Substitutions in a minibinder against an Acinetobacter HxlR-type protein

A lysine, set in a loop between a glycine and a tryptophan, was the landmark of the binding site. It belonged to the target, an HTH hxlR-type domain-containing protein from Acinetobacter, whose surrounding helices offered a mixture of nonpolar and charged side chains. Facing it was a 63-residue minibinder with two helices. All structures and binding effects described here came from computational prediction, and none was measured in a laboratory.

Target sequence: MTTLQYEQNCSIMRFVGLFSGKWVLPIVYHLIEAKHPVRFNQLQKALAPIPQKELSKHLKLLEQHQLITKQIYPEVPPRVEYQITELGHTLQSAIQSLGSWMELYEKNMNEK

Starting binder sequence: SSSEEEKSAMNAEMADGSELLIDNLDILFGKPGLSDEERREAMRKALEGWRKFMRWPEWQRAQ

Folding the sequences together gives this model.
Amino acid sequence: MTTLQYEQNCSIMRFVGLFSGKWVLPIVYHLIEAKHPVRFNQLQKALAPIPQKELSKHLKLLEQHQLITKQIYPEVPPRVEYQITELGHTLQSAIQSLGSWMELYEKNMNEK
Amino acid sequence: SSSEEEKSAMNAEMADGSELLIDNLDILFGKPGLSDEERREAMRKALEGWRKFMRWPEWQRAQ
Repeated sequence: MTTLQYEQNCSIMRFVGLFSGKWVLPIVYHLIEAKHPVRFNQLQKALAPIPQKELSKHLKLLEQHQLITKQIYPEVPPRVEYQITELGHTLQSAIQSLGSWMELYEKNMNEK
Repeated sequence: SSSEEEKSAMNAEMADGSELLIDNLDILFGKPGLSDEERREAMRKALEGWRKFMRWPEWQRAQ
């Protein structure tokens, strides 16, 4: 079984692959916490010093996986906004659960 | 300007934390044959990454 086949057969490894890279989780978390669609430049400012190429790359991948949507408004120049999807928003509970588990683990290690 | 530098540093630290977390989760779940020591080290680094990643929301709340 190749590494690619292994990743496709293991949900944990598929998760890790989606969120690899230092900026992916920060982008997702920011969009989860936003209450409205966010323009590209607003997102870049909020996550400075994220490089534009990194932001663009990750937004494209997140859209491909249906975790965010892109809305294009027919202005001159066109305005592009991004918003977390309902599916992407479910990551909030997963992130919170991960945090709860890590706090429990740290407590056990500190009590030794 | 000091405030903007603080925000940039916190974002960078959050992103570094995210990378440390994900990289060490990949080690924990992706590499067979880890020794107990290697597993503990990867878990320790994942915890460090998590704390750095979550610092941004805590800093925002303190503002």

Every substitution was made in the binder, and each trial was compared with the parent, meaning the best design up to that point.

Trial 1 was S18L/L25V/F29D/P57I. Binder S18 had hydrogen-bonded to the backbone of target K22, L25 had grazed target V16, F29 had rested on target I12, and P57 on target Y29. The model indicated that the substitutions weakened the interface. The variant could not be placed reliably. Crowding at position 18 or a charge replacing the ring at position 29 could have been responsible, but the trial did not separate them.

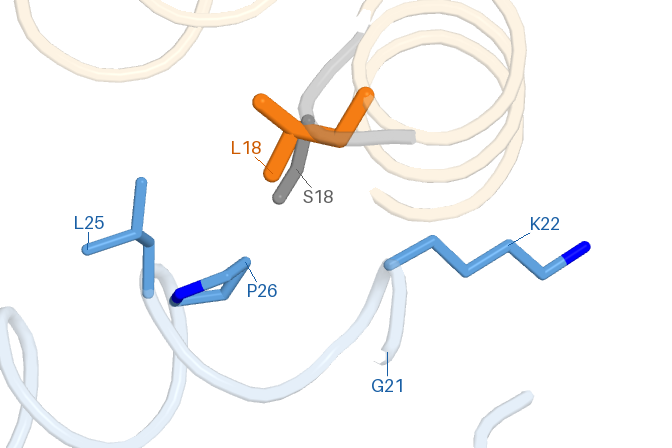
S18L beside target G21, K22, L25 and P26, with the old side chain in gray, the new one in orange and target residues in blue. Each close-up shows one of several predicted models, with close polar atoms joined by dashes; the text follows the consensus of the predictions, so the two can differ.

Trial 2 was I22V, in the first helix, where the isoleucine had lain against target F19, S20 and L25. Following I22V, predicted binding was greatly reduced, and no dependable arrangement of the complex emerged. Valine is only one carbon smaller, which suggested that this largely nonpolar patch needed a side chain with enough reach to fill it.

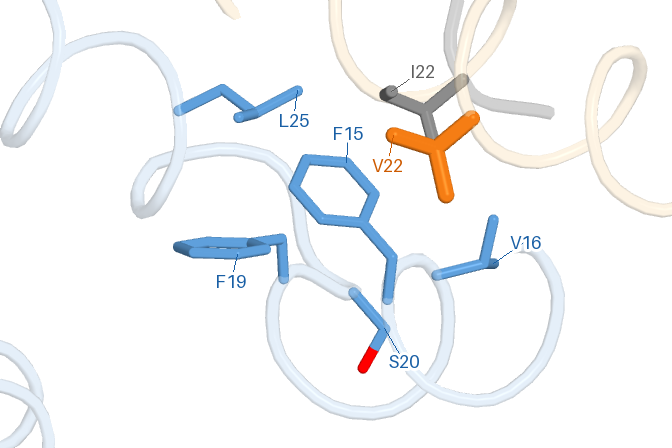
I22V among target F15, V16, F19, S20 and L25.

Trial 3 was E6D/N11V/S18I/L47V. Binder E6 had no lasting contact, N11 had hydrogen-bonded to the backbone of target A46 and A48, S18 to that of target K22, and binder L47 had touched target M102. The modelled interaction suffered badly, leaving the binder's position uncertain. Valine and isoleucine side chains cannot form hydrogen bonds, so the loss of polar anchors was a plausible cause.

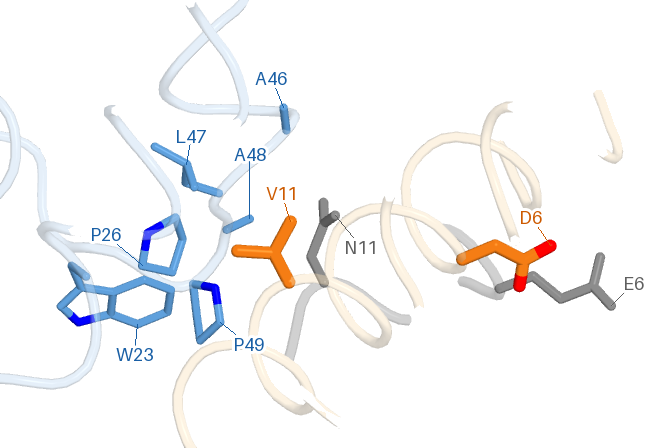
N11V and E6D, shown with target W23, A46, L47 and A48.

Trial 4 was I22F/M43L/L47N/W50Q. Binder I22 had sat by target F19. On the second helix, M43 had met target W101 and Y105, L47 target M102, and W50 target I95, L98, G99 and M102. According to the model, the set greatly weakened the interface, and no trustworthy complex resulted. Polar amides at 47 and 50 may have suited this greasy surface poorly, though the other substitutions could also have contributed.

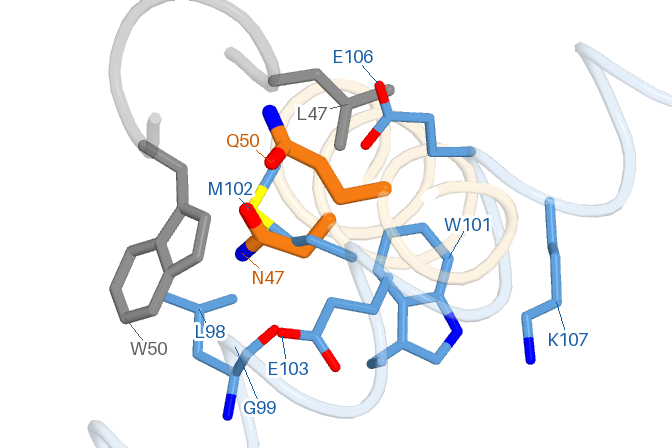
W50Q and L47N laid onto the parent's pose, near target L98, G99, M102 and E103.

Trial 5 was S18D/G30Y. Binder S18 had been tucked against target P26 and the K22 backbone, while G30 had only skimmed target M13. Following the pair, computed binding fell sharply, with no clear placement of the binder. Aspartate may have put a negative charge too close to backbone oxygens, or tyrosine may not have fitted where glycine had been.

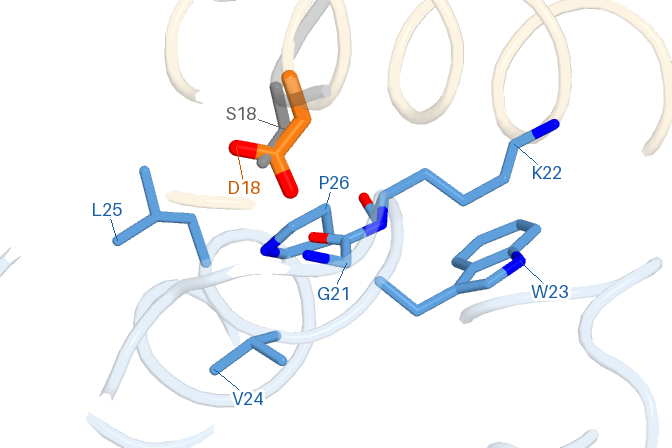
S18D overlaid on the parent's pose, beside the target stretch from G21 to P26.

Trial 6 was S18M/I22E/D26N/F53Y. Binder S18 and I22 had lined the target's lysine loop, D26 had touched target V16, and F53 had covered target L25, P26 and Y29. The predicted interaction suffered severely. New contacts could not be assigned, but burying a glutamate in the nonpolar surroundings of position 22 was one likely cost.

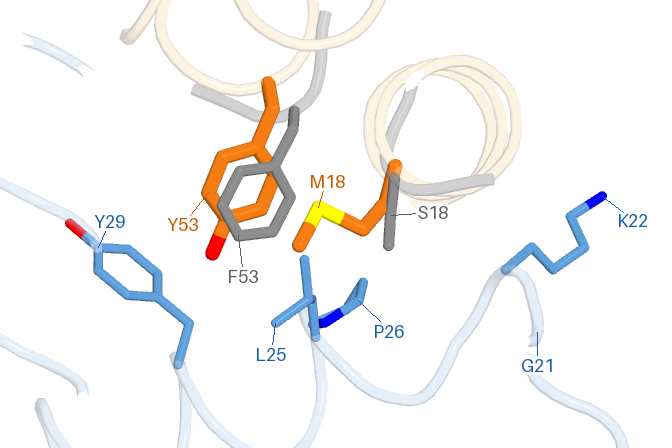
F53Y and S18M laid onto the parent's pose, with target K22, L25, P26 and Y29.

Trial 7 was A12I/M14T/S18W/F53W. Binder A12 had touched target P49, while M14, S18 and F53 had gathered around target P26. The model reported a much weaker interface and did not settle on a binding geometry. Two tryptophans near the same proline may have been more than the space could hold.

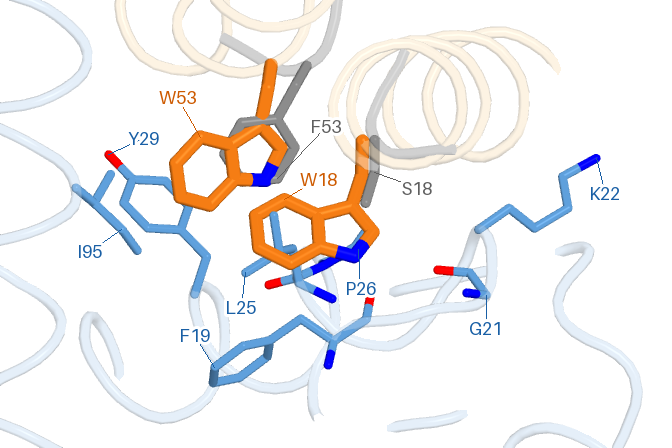
S18W and F53W superimposed on the parent's pose, around target L25, P26 and Y29.

Trial 8 was S8R/W50V. Binder S8 had scarcely reached target A48 and P49, and W50 had spread over target I95, L98, G99 and M102. Following S8R/W50V, predicted binding was enhanced, and this variant became the parent. R8 lay along target A48 and P49, whereas V50 touched only target G99. Elsewhere, binder N11 gained contact with target W23, M14 reached target Y29, and R51 formed a salt bridge with target E103. The longer arginine may have helped, or removing the bulky tryptophan may have let the helices settle.

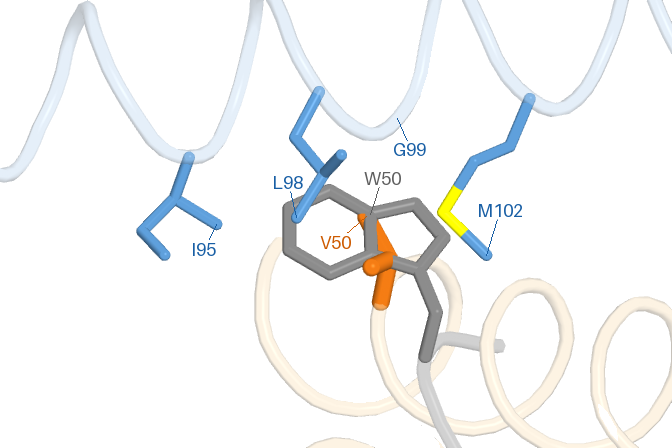
W50V facing target I95, L98, G99 and M102.

Trial 9 was M43Q, at a methionine that had nestled against target W101, M102 and Y105. The modelled interaction suffered. Q43 touched and hydrogen-bonded to target Y105 but lost the other partners, and the bridge from binder R51 to target E103 disappeared. The new hydrogen bond apparently did not repay the lost nonpolar packing.

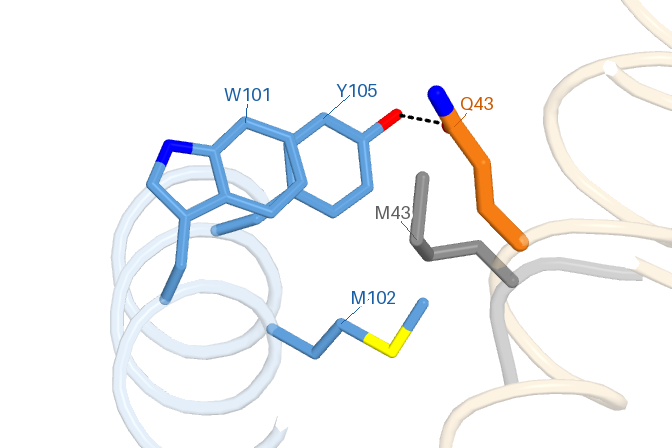
M43Q beside target W101, M102 and Y105.

Trial 10 was N11V/S18L/I22M/L47V. Binder N11 had bonded to the target backbone at A46 and A48, S18 and I22 had shared target L25, and binder L47 had contacted target M102, E103 and E106. In the model, these substitutions weakened the interface greatly and left the docking unresolved. As in trial 3, the polar groups at 11 and 18 were gone and position 47 was shortened, any of which could have mattered.

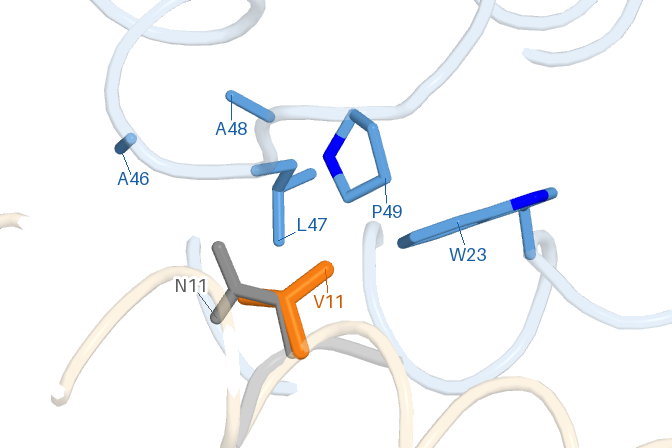
N11V laid onto the parent's pose, near target W23, A46, L47 and A48.

Trial 11 was M14W/S18Y. Binder M14 had leaned on target P26 and Y29, and S18 on target L25 and P26. Following these substitutions, expected binding was much reduced, and the complex had no reliable geometry. Large rings one helical turn apart probably kept the first helix from approaching closely.

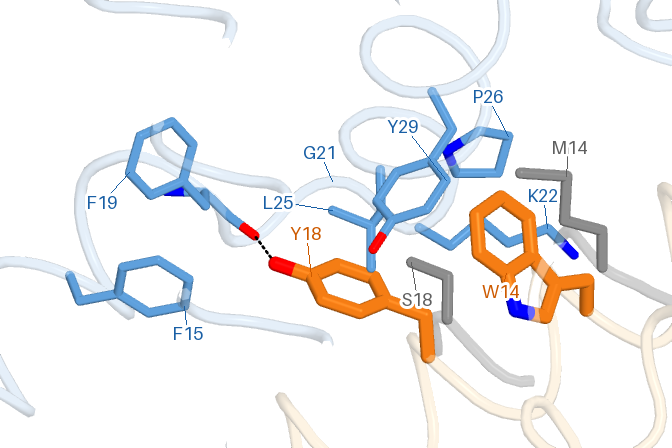
S18Y and M14W with target K22, L25, P26 and Y29.

Trial 12 was S18V/D26A/L47R/V50Y. Binder S18 had touched target L25 and P26, D26 target V16, L47 target M102, E103 and E106, and V50 target G99. The predicted interaction benefited, and all four substitutions passed into the new parent. V18 kept the serine's packing partners, while A26 only brushed target M13 and V16. R47 formed salt bridges with target E103 and E106, and Y50 reached target I95, G99 and M102. Binder E58 and Q63 gained hydrogen bonds to target H30 and Q96, respectively, although E58 also approached the like charge of target E33 and some packing was lost elsewhere. The tyrosine's broader coverage and the new charge pairs were plausible contributors, but neither was tested alone.

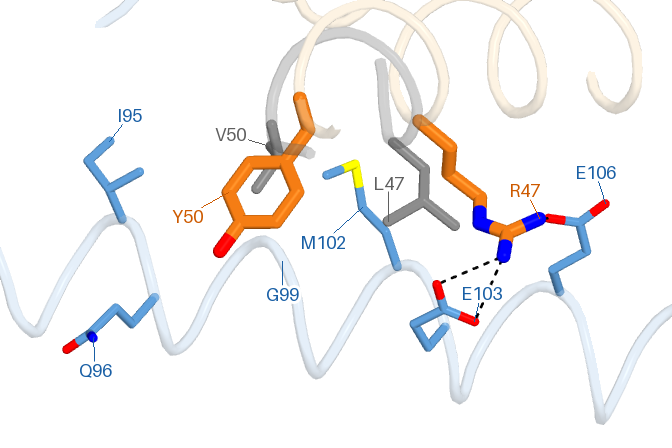
L47R and V50Y along target I95, G99, M102, E103 and E106.

Trial 13 was D16T/L25S. Binder D16 had formed a salt bridge with the landmark lysine, target K22, and binder L25 had pressed against target L98. The model indicated a far weaker interface, with no credible placement. Threonine lacks the charge and serine the nonpolar bulk, so either loss, or both, could have explained the result.

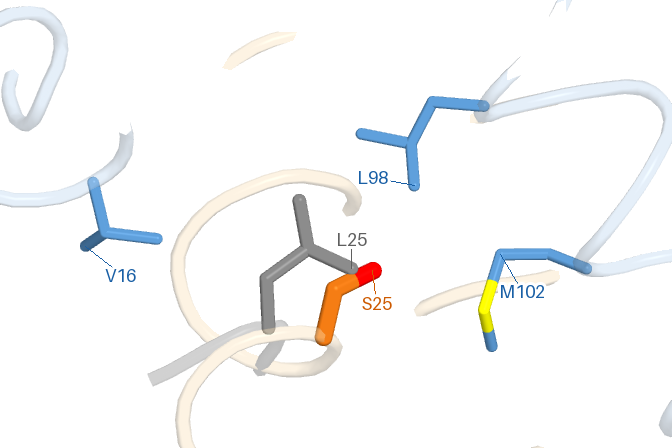
L25S near target V16, L98 and M102.

Trial 14 was F29L/P32L/W59Y/A62L. Binder F29 had rested on target I12, and P32, in the loop, had no regular partner. W59 had contacted target Y29 and Q96, and A62 target E33 and Q92. Following the set, modelled binding dropped steeply, and the binder's orientation became uncertain. Smaller side chains at 29 and 59 may have cost packing, or losing the proline may have loosened the loop.

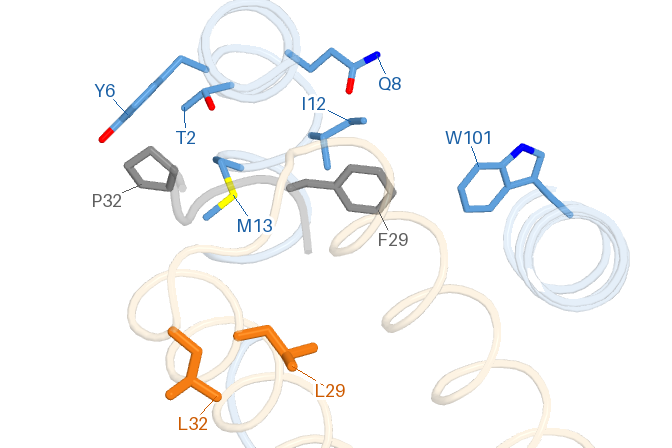
F29L and P32L overlaid on the parent's pose, with target Y6, Q8, I12 and M13.

Trial 15 was I22M/R47L. Binder I22 had touched target V16 and F19, while R47 had paired with target E103 and E106. The computed interaction benefited, making this variant the parent. M22 added contact with target S20, the restored L47 lay against target M102, E103 and E106, and binder F53 picked up target L25. Flexible methionine may have filled its patch better, though the leucine could share the credit. The salt bridges at position 47 were evidently dispensable here.

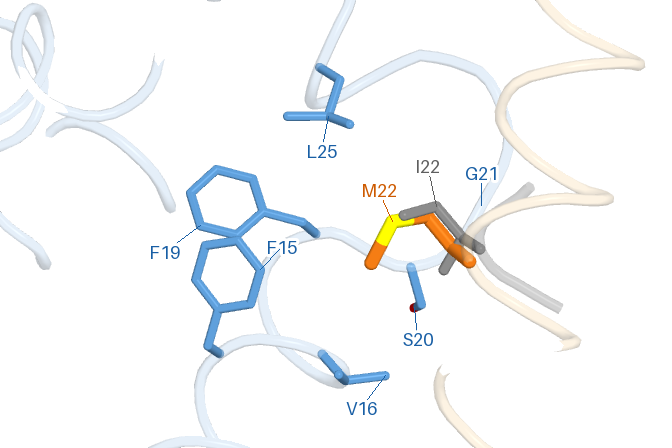
I22M among target F15, V16, F19, S20 and L25.

Trial 16 was P32E, at a loop proline that had made only glancing contact with target Q8. The model suggested that P32E left the interface about as strong as before, and the parent was retained. E32 merely grazed target T2 and Q5, consistent with a position at the fringe of the site.

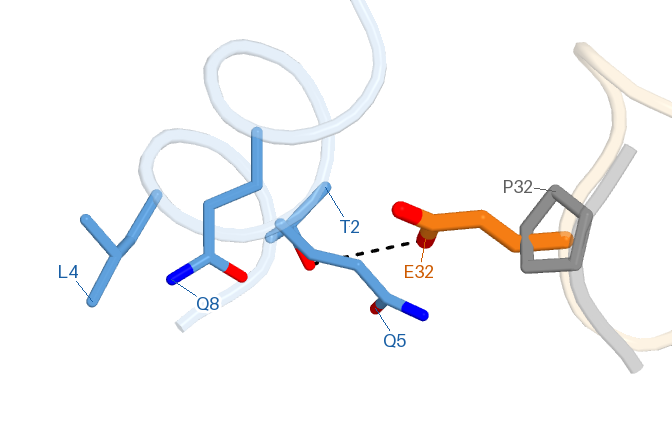
P32E near target T2, L4, Q5 and Q8.

Trial 17 was V18S, at a valine that had sat against target K22, L25 and P26. Following V18S, predicted binding was enhanced, and the serine was carried forward. It still touched target L25 and P26 and also hydrogen-bonded to the backbone of target G21. Binder N11 gained a hydrogen bond to target H30 as E58 lost one, and M14 met target Y29 and H30 while W56 gave up some packing. This single substitution suggested that a small hydroxyl-bearing side chain suited the loop's backbone better than a nonpolar one.

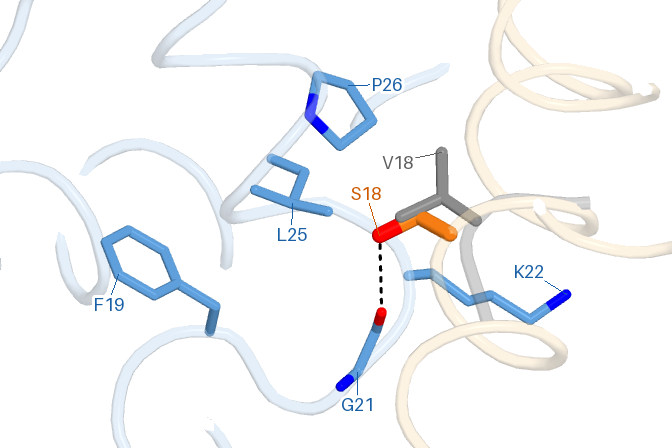
V18S beside target G21, K22, L25 and P26.

Trial 18 was R8A/M14F. Binder R8 had stretched along target A48 and P49, and M14 across target P26, Y29 and H30. The modelled interaction suffered. A8 retained only target P49, F14 found no stable contact, and the hydrogen bonds from binder N11 to target H30 and from S18 to target G21 were lost. Some packing appeared elsewhere, but apparently too little to offset a shorter side chain at 8 and a stiffer one at 14.

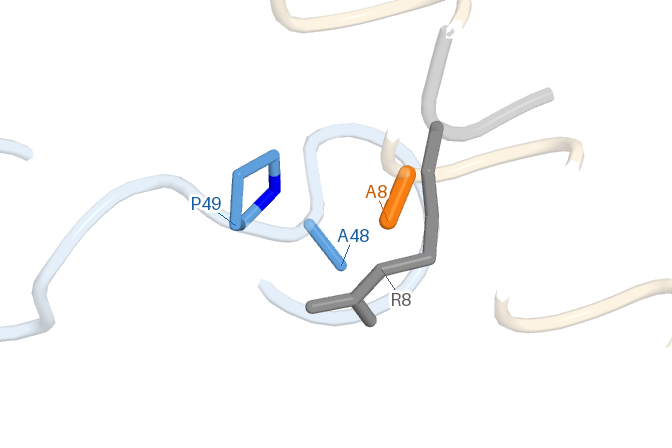
R8A next to target A48 and P49.

Trial 19 was P57M, in the second helix, where the proline had abutted target Y29. The model indicated that P57M weakened the interface. M57 kept target Y29 and added target E33, but binder M14 lost target Y29 and H30, and N11 lost its bond to target H30. The longer side chain may have gained local contact at the expense of the first helix's fit.

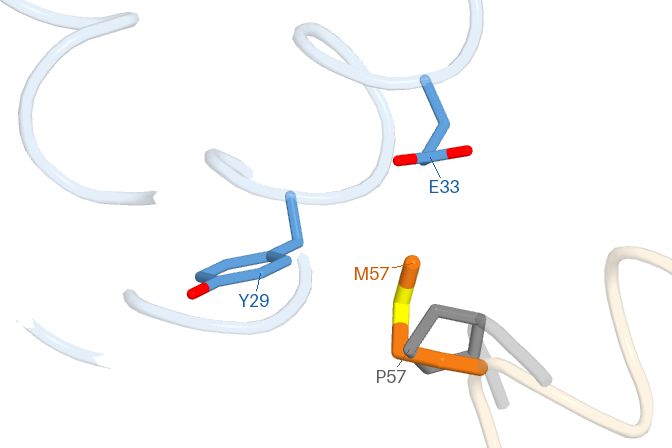
P57M with target Y29 and E33.

The best design overall came from trial 17 and was predicted to bind far better than the start. It carried S8R/I22M/D26A/W50Y, with positions 18 and 47 back at their starting residues.

Final binder sequence: SSSEEEKRAMNAEMADGSELLMDNLAILFGKPGLSDEERREAMRKALEGYRKFMRWPEWQRAQ

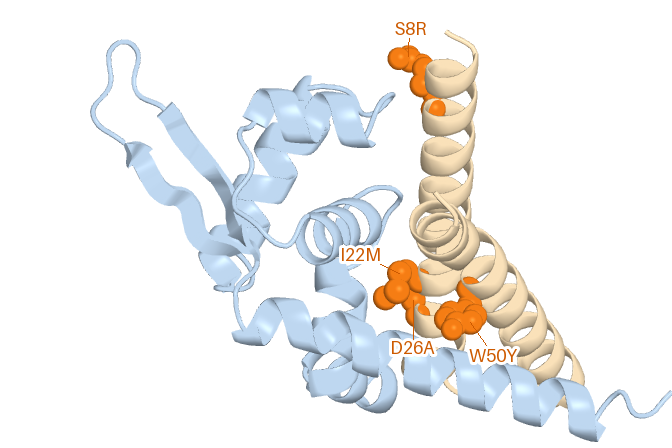
The whole final complex, with the target in pale blue, the binder in pale orange and side chains that differ from the start as orange spheres.

On the binder's first helix, the predictions favored polar groups facing exposed target backbone and flexible nonpolar groups beside them. The clearest evidence supported a small serine at 18, by target G21, and a sufficiently long nonpolar side chain at 22, such as methionine, by target F19. Combined substitutions gave less direct support for arginine at 8, a hydrogen-bonding asparagine at 11, methionine at 14, aspartate at 16 opposite target K22, and nonpolar leucine and phenylalanine at 25 and 29.

On the second helix, they favored methionine at 43, leucine at 47 and tyrosine at 50 along the target helix bearing M102, with phenylalanine at 53 and a compact proline at 57 against target Y29. Of these, only 43 and 57 were tested alone. The predictions argued against shortening residue 22, making 43 polar or lengthening 57 to methionine. More tentatively, they disfavored bulk or charge at 18, aromatic rings at 14, and removal of the polar anchors at 11 and 16.